Client: Which surface of the target does this minibinder cover?

Consultant: It covers a mostly C-terminal patch of an NYN domain-containing protein from Eubacteriales, where helices and loops present both hydrophobic and charged side chains.

Client: Here is the target: MKTAILVDGGFYTRRAQKVFGDISAKDRATELVNYCKRHLNSHGENNDLYRIFYYDCPPTSKRIYHPFLQKQVEQIILISGDSDFVSAAKLARREGIDFILDPLGAPIKPDLFEHIDGLRTCDKAYTQNVTAIHKK

And the 83-residue starting binder: MEIDIDKKDGEVEPTIRSERMNIFVKIFEDEDGNYYLPELNLTDIKDRELKRDLRRIIRDGLEKGEKPEEIFRKFVRRVREAQ

Predicted complex (target, then binder):
């Protein structure tokens, strides 16, 4: 399955620093690439990487959705804790693109959950700290 | 379809597997006894209404504090009705 991986760089860096400690920017980038490879091979899937998009500012639906992706990919994996992606998820679904969220163990707003096709975090160190979807 | 519910290291890890569909749902229990959803894969389900119903079964069950066994029973029932 042809796949784009979209990374909220600030979110990833903060979560990875909290869970795995402070390391050089070069080593963090290497860690991210290896993490993305785990996504591509998750659950025995053989996914083809189209591109990793790295956003050094918090992304929004407008910033992460590129119209040309509907012609190039069948799946989007978004690594972000920001819940402002409902429009992007709806648009991906309308175009037949699977929308996978990886919040690295962060909570997910119910409105976003209503529109994702998958939720996946590819390291147990992130998920040991609970992802909550329910209202309390 | 095979459904297993395991409690391991404070986890409840049911797995839904089918020869026809790669569907994966995990519900874990934290130290306070609250249930949460670390992982979900519905990508093999192409029926948009079925996928929506399954997401609602999971969300509503977790919000109401339903036990994972009941959530998974409703989930499996809805999948079987679509087959």
């Amino acid at each position: 399955m042809k796949t784009a991986i979209l990374v909220d760089g600030g979110f990833y860096t903060r979560r990875a620093q909290k869970v795995f400690g402070d390391i050089s920017a070069k080593d963090r980038a290497t860690e991210l690439v290896n993490y993305c490879k785990r996504h591509l091979n998750s659950h025995g899937e053989n996914n083809d990487l189209y591109r990793i998009f790295y956003y050094d500012c918090p992304p929004t639906s407008k910033r992460i959705y590129h119209p040309f992706l509907q012609k190039q990919v069948e799946q989007i994996i978004l690594i972000s804790g920001d819940s402002d992606f409902v429009s992007a998820a709806k648009l991906a679904r309308r175009e037949g693109i699977d929308f996978i969220l990886d919040p690295l163990g962060a909570p997910i707003k119910p409105d976003l959950f209503e529109h994702i096709d998958g939720l996946r975090t590819c390291d147990k160190a992130y998920t040991q700290n609970v992802t909550a979807i329910h209202k309390k | 379809m095979e459904i297993d519910i395991d409690k391991k290291d404070g986890e409840v890890e049911p797995t839904i597997r089918s020869e026809r569909m790669n569907i994966f749902v995990k519900i874990f229990e934290d130290e306070d006894g609250n249930y949460y959803l670390p992982e979900l894969n519905l990508t093999d389900i192409k029926d948009r209404e079925l996928k929506r119903d399954l997401r609602r079964i999971i969300r509503d069950g977790l919000e109401k504090g339903e036990k994972p066994e009941e959530i998974f029973r409703k989930f499996v029932r809805r999948v079987r009705e679509a087959q």

Consultant: All the structures and binding changes we discuss are computed, with none measured at the bench. Each candidate is compared with the working design, the best binder so far.

Client: Binder Lys51 forms a salt bridge with target Asp117. Is Lys51Arg predicted to improve or worsen binding?

Consultant: Worsen it. No reliable binding pose emerges. Since the charge is preserved, the side chain's shape may matter.

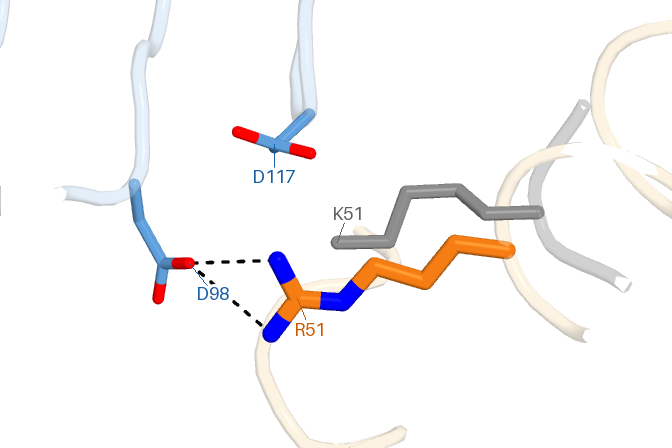
Lys51Arg beside target Asp98 and Asp117, with the old side chain gray, the new one orange and target residues blue. Here and below, any dashes link polar atoms that lie close in one sampled model; a bond that most other predictions lack is treated as absent in the text.

Client: Binder Leu40 rests against target Phe113, and its backbone hydrogen-bonds to that of target Leu119. Is the prediction for Leu40Val better, worse or a tie?

Consultant: Worse, and the binder's placement becomes uncertain. The shorter valine may fit poorly against the aromatic ring.

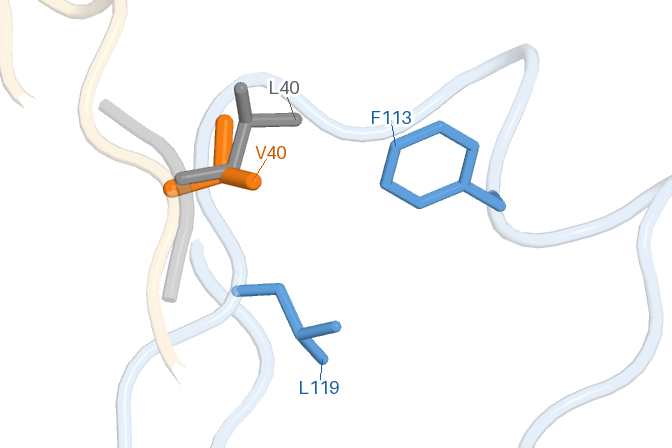
Leu40Val with target Phe113 and Leu119.

Client: Arg48, in the binder's helix, lies against target Arg93. What affinity change is expected from Arg48Glu?

Consultant: An increase. Glu48 makes a salt bridge with that arginine, probably turning repulsion into attraction. The mutation joins the working design.

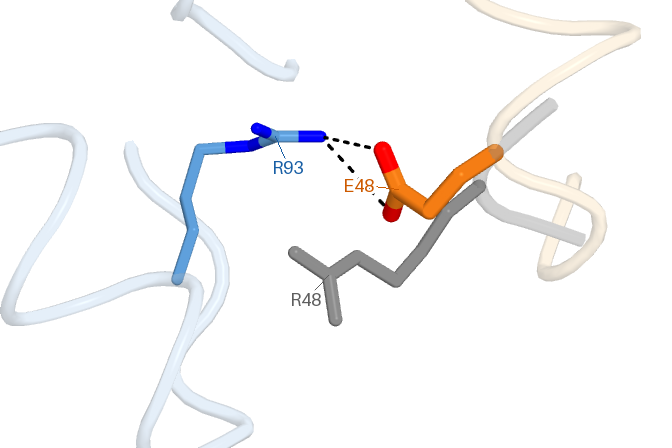
Arg48Glu beside target Arg93.

Client: Binder Gly33 only grazes target Lys136. Does Gly33Asp help or hurt predicted binding?

Consultant: Neither; it looks neutral. The aspartate finds no lasting partner, and glycine stays.

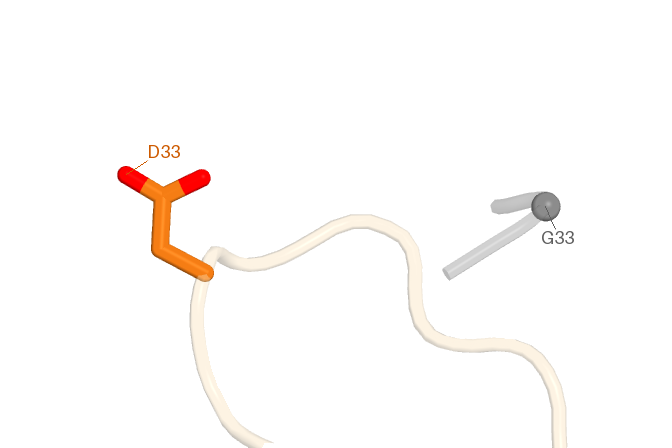
Gly33Asp, with the old binder overlaid on the new pose and no target residue close enough to draw.

Client: How does Leu40Tyr with Leu42Phe rate? The binder's Leu40 touches target Phe113, and the two leucines make backbone hydrogen bonds to target Leu119 and Asp117, respectively.

Consultant: Worse in the prediction, with no dependable pose. The larger rings may disturb the backbone pairing, though neither can be blamed alone.

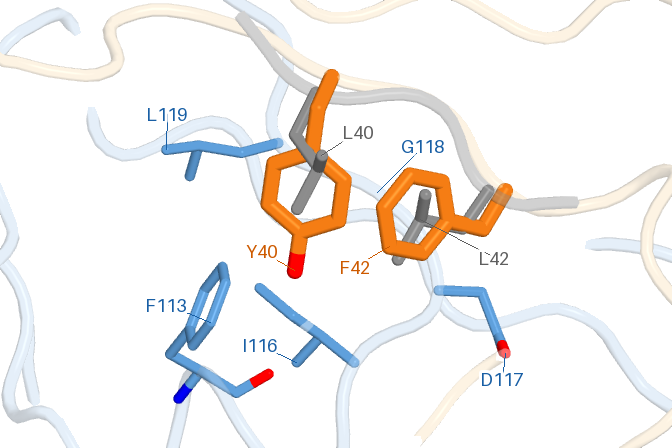
Leu40Tyr and Leu42Phe near target Phe113, Asp117 and Leu119.

Client: Lys64, in the binder's helix, has no stable target contact. What affinity change do you expect for Lys64Ser?

Consultant: None to speak of. Serine makes no stable contact either, so the working design is unchanged.

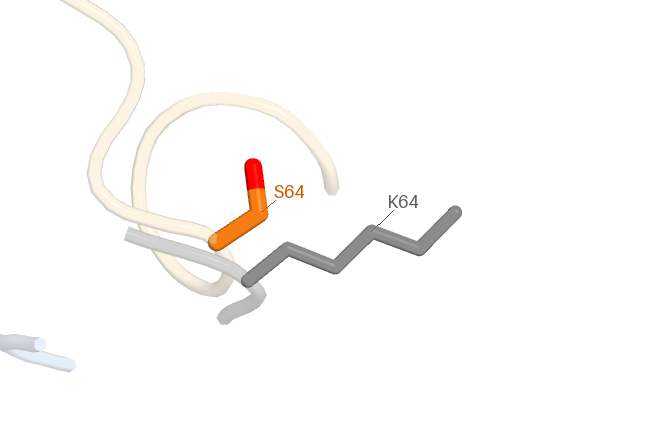
Lys64Ser, with no target residue near enough to show.

Client: Binder Glu39 brushes target His43, Leu119 and Arg120, while binder Lys51 pairs with target Asp117 near Arg93. Do Glu39Arg and Lys51Ile together strengthen or weaken modelled binding?

Consultant: They weaken it greatly, and the binder cannot be placed with confidence. Isoleucine cannot keep the salt bridge, and arginine may repel target Arg120, but the effects are not separated.

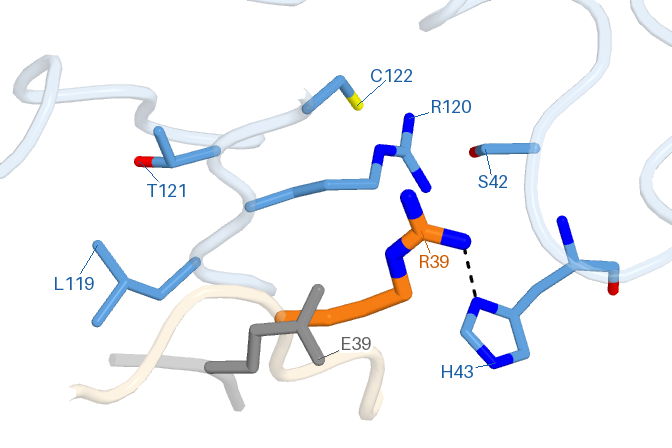
Glu39Arg near target His43, Leu119 and Arg120.

Client: Arg59, in the binder's helix, leans on target Phe113. Is Arg59Trp predicted to be better, worse or level?

Consultant: Better, and it is carried forward. Tryptophan contacts target Pro110 and Ile133 as well as Phe113. Its broad ring probably suits this hydrophobic patch more than a charged side chain does.

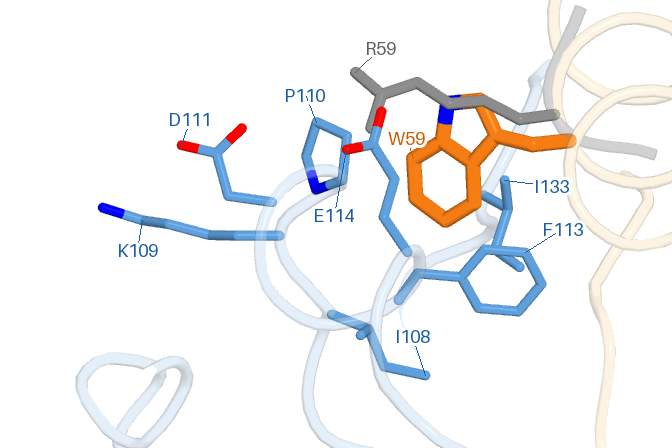
Arg59Trp among target Ile108, Pro110, Phe113 and Ile133.

Client: In the binder's loops, Asp32 has no steady partner and Thr43 sits against target Asp98 and Asp117. How is affinity expected to move with Asp32Glu plus Thr43Arg?

Consultant: Upward, and both are kept. Arg43 retains those contacts and adds a salt bridge to target Glu45, a hydrogen bond to Gln75 and packing against Ile100. Glu32 merely skims target Lys136. Elsewhere, binder Tyr35, Arg55 and Trp59 pick up target His134, His115 and Ile108, respectively. Arginine plausibly suits this acidic patch despite nearby target Arg120, but the gain belongs to the pair.

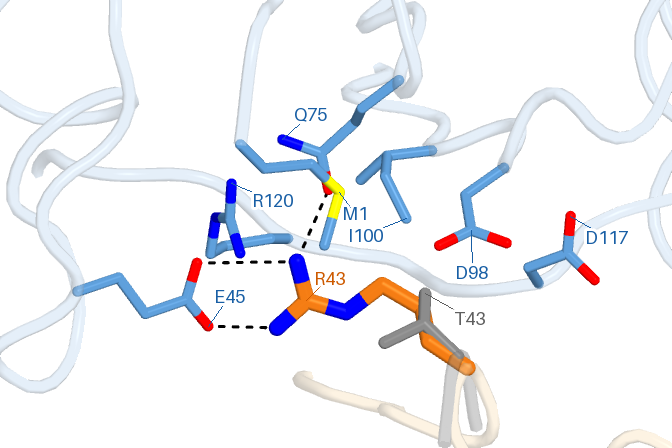
Thr43Arg with target Glu45, Gln75, Asp98, Ile100, Asp117 and Arg120.

Client: Binder Glu39 now hydrogen-bonds to target His43, and binder Leu40 still meets target Phe113 and Leu119. Does Glu39Ile with Leu40Phe improve or worsen predicted binding?

Consultant: It worsens it sharply. Ile39 loses the hydrogen bond and only brushes the target. Phe40 keeps the backbone bond and packs against target Phe113, Ile116, Gly118 and Leu119. The lost polar contact, the added bulk or both may outweigh that extra packing.

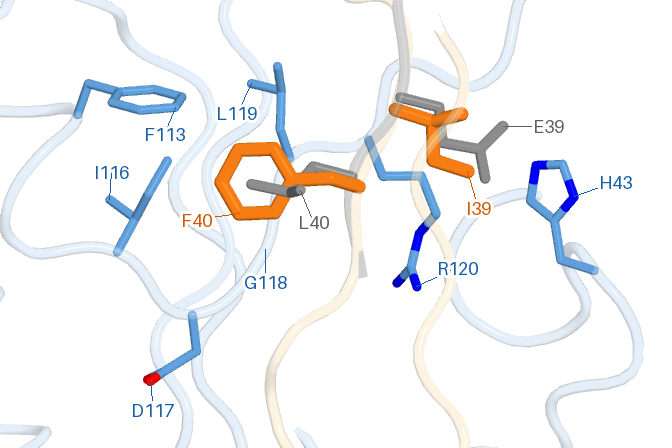
Leu40Phe and Glu39Ile near target His43, Phe113, Leu119 and Arg120.

Client: In the binder's strands, Pro14 has no lasting target contact and Pro38 lightly touches target Leu119. How would you tag Pro14Leu with Pro38Glu?

Consultant: Better, by prediction, so both enter the working design. Binder Glu38 and Glu11 each form a salt bridge with target Lys124, while Leu14 stays off the interface. Binder Asn34 and Tyr35 lose hydrogen bonds to the backbone of the target's tail. The new charge pairing may more than compensate, although a contribution from Leu14 cannot be excluded.

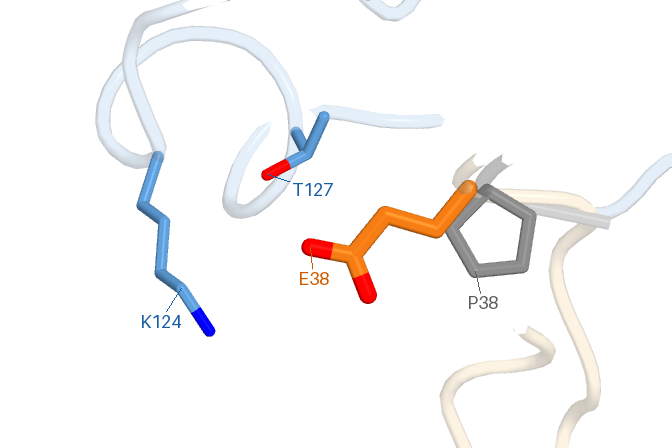
Pro38Glu beside target Lys124 and Thr127.

Client: What is the expected affinity change for Leu40Gln with Glu48Asp? The leucine contacts target Phe113 and Leu119, and the glutamate pairs with target Arg93 near Asp117.

Consultant: A large decrease, without a trustworthy pose. Glutamine may be too polar for the ring, or aspartate too short for the salt bridge.

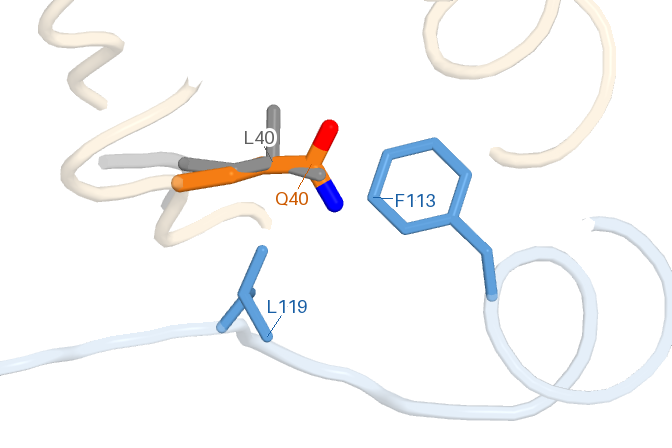
Leu40Gln with target Phe113 and Leu119.

Client: Binder Phe24 rests on target His43, and binder Asn34 grazes target His134 and Lys136. Do Phe24Tyr and Asn34Glu together help or hurt?

Consultant: Neither; predicted binding is about the same, and they are not adopted. Tyr24 preserves the packing on target His43, though binder Glu39 stops packing there. Glu34 has no steady partner.

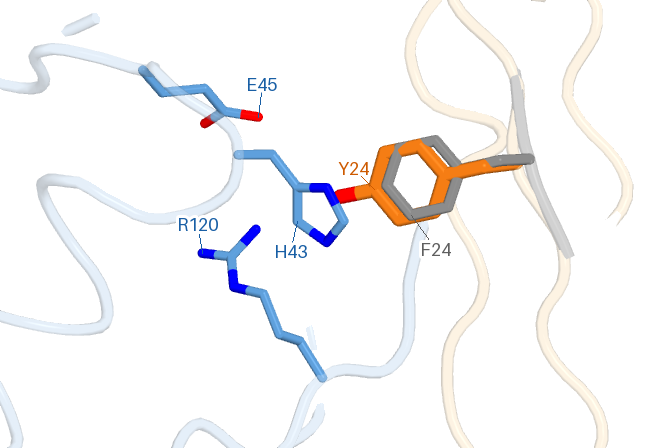
Phe24Tyr near target His43, Glu45 and Arg120.

Client: Ile58, in the binder's helix, just reaches target Phe113. Better, worse or a tie for Ile58Tyr?

Consultant: Worse, as modelled. Tyrosine packs against that ring, and binder Glu38 gains a backbone hydrogen bond with target Thr121, so the contacts do not explain the decline.

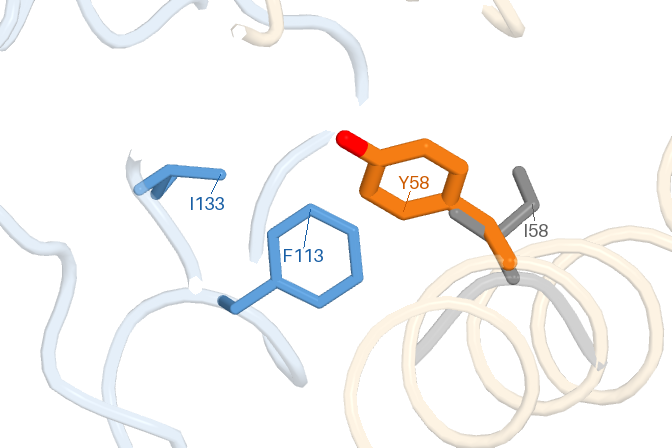
Ile58Tyr beside target Phe113 and Ile133.

Client: Ile16, in a binder strand, makes no consistent target contact. What should Ile16Val do to predicted affinity?

Consultant: Nothing appreciable, so isoleucine stays. Valine is also out of contact, although binder Asn34 now touches target Ala132 and Lys135.

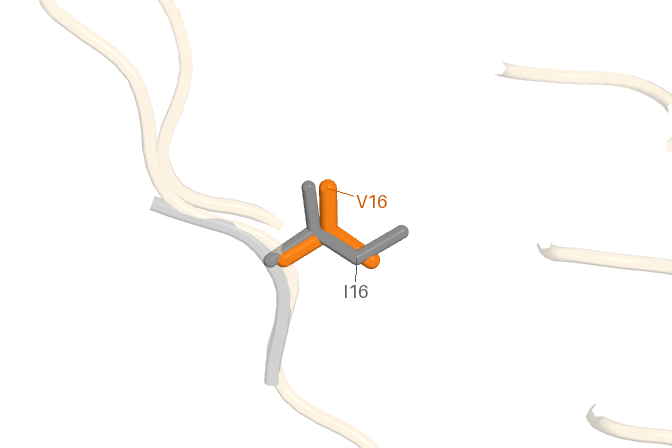
Ile16Val, with no target residue within drawing distance.

Client: Binder Phe24 lies against target His43, and binder Lys51 bridges to target Asp117 near Arg93. Does Phe24His with Lys51Trp raise or lower computed affinity?

Consultant: It lowers it a great deal. His24 keeps the packing and adds a hydrogen bond to target His43. Trp51 lies against target Arg93 and His115, and the salt bridge is gone. Among other shifts, binder Leu37 and Arg43 lose target Leu119 and Ile100, respectively. Losing lysine's particular fit is a plausible cause, but it is not isolated here.

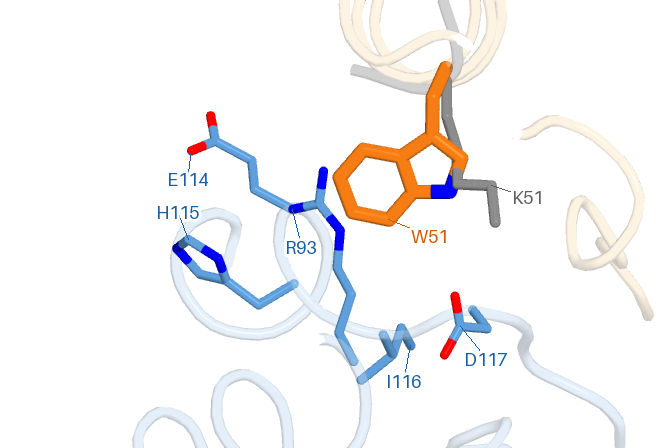
Lys51Trp near target Arg93, His115 and Asp117.

Client: Binder Glu38 pairs with target Lys124, and binder Arg43 reaches target Glu45, Gln75, Asp98, Ile100 and Asp117. How does Glu38Lys with Arg43Asn rate?

Consultant: Worse, according to the prediction. Lys38 settles against target Thr127, and both salt bridges to target Lys124 disappear. Asn43 retains only target Asp98. New hydrogen bonds to the target's tail apparently do not make up for those losses.

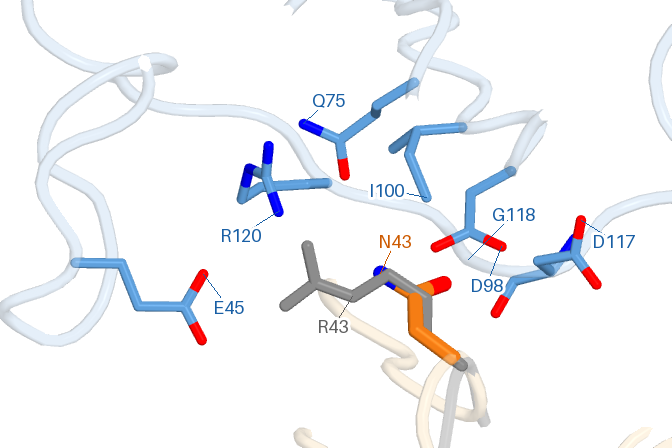
Arg43Asn with target Glu45, Gln75, Asp98, Ile100 and Asp117.

Client: Which design is best overall?

Consultant: The one carrying Pro14Leu, Asp32Glu, Pro38Glu, Thr43Arg, Arg48Glu and Arg59Trp. It is predicted to bind far better than the start, with a confidently modelled interface. Its sequence is: MEIDIDKKDGEVELTIRSERMNIFVKIFEDEEGNYYLEELNLRDIKDEELKRDLRRIIWDGLEKGEKPEEIFRKFVRRVREAQ

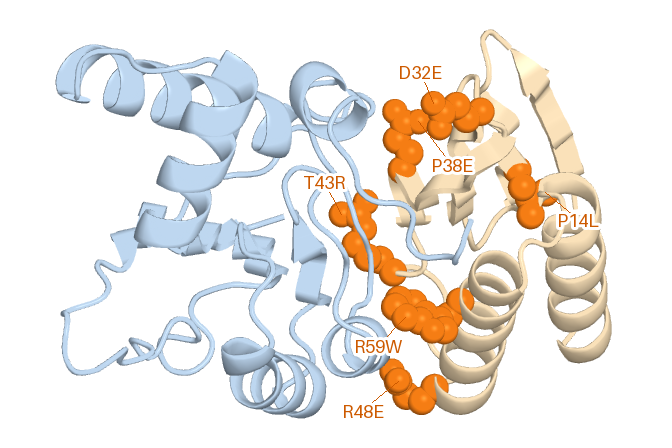
The final complex, with the target pale blue, the binder pale orange and side chains that differ from the start as orange spheres.

Client: So what does this target want from a binder?

Consultant: The predictions favor backbone pairing from binder positions 40 and 42 to target Leu119 and Asp117, with binder Leu37, Leu40 and Trp59 gathered around target Phe113. Leucine seems the best fit at 40: every candidate with a smaller, aromatic or polar replacement fares worse, though only valine appears alone.

Around that center, they favor complementary charges: binder Glu48 for target Arg93, binder Lys51 for target Asp117, binder Arg43 for the acidic patch around target Glu45, and binder Glu38 and Glu11 for target Lys124. The support for positions 38 and 43 comes from paired mutations, as does the case for keeping binder Glu39 beside target His43.

They disfavor replacing binder Lys51, even with arginine, and putting tyrosine at binder position 58. Mutations confined to positions with little or no target contact leave predicted binding about where it is.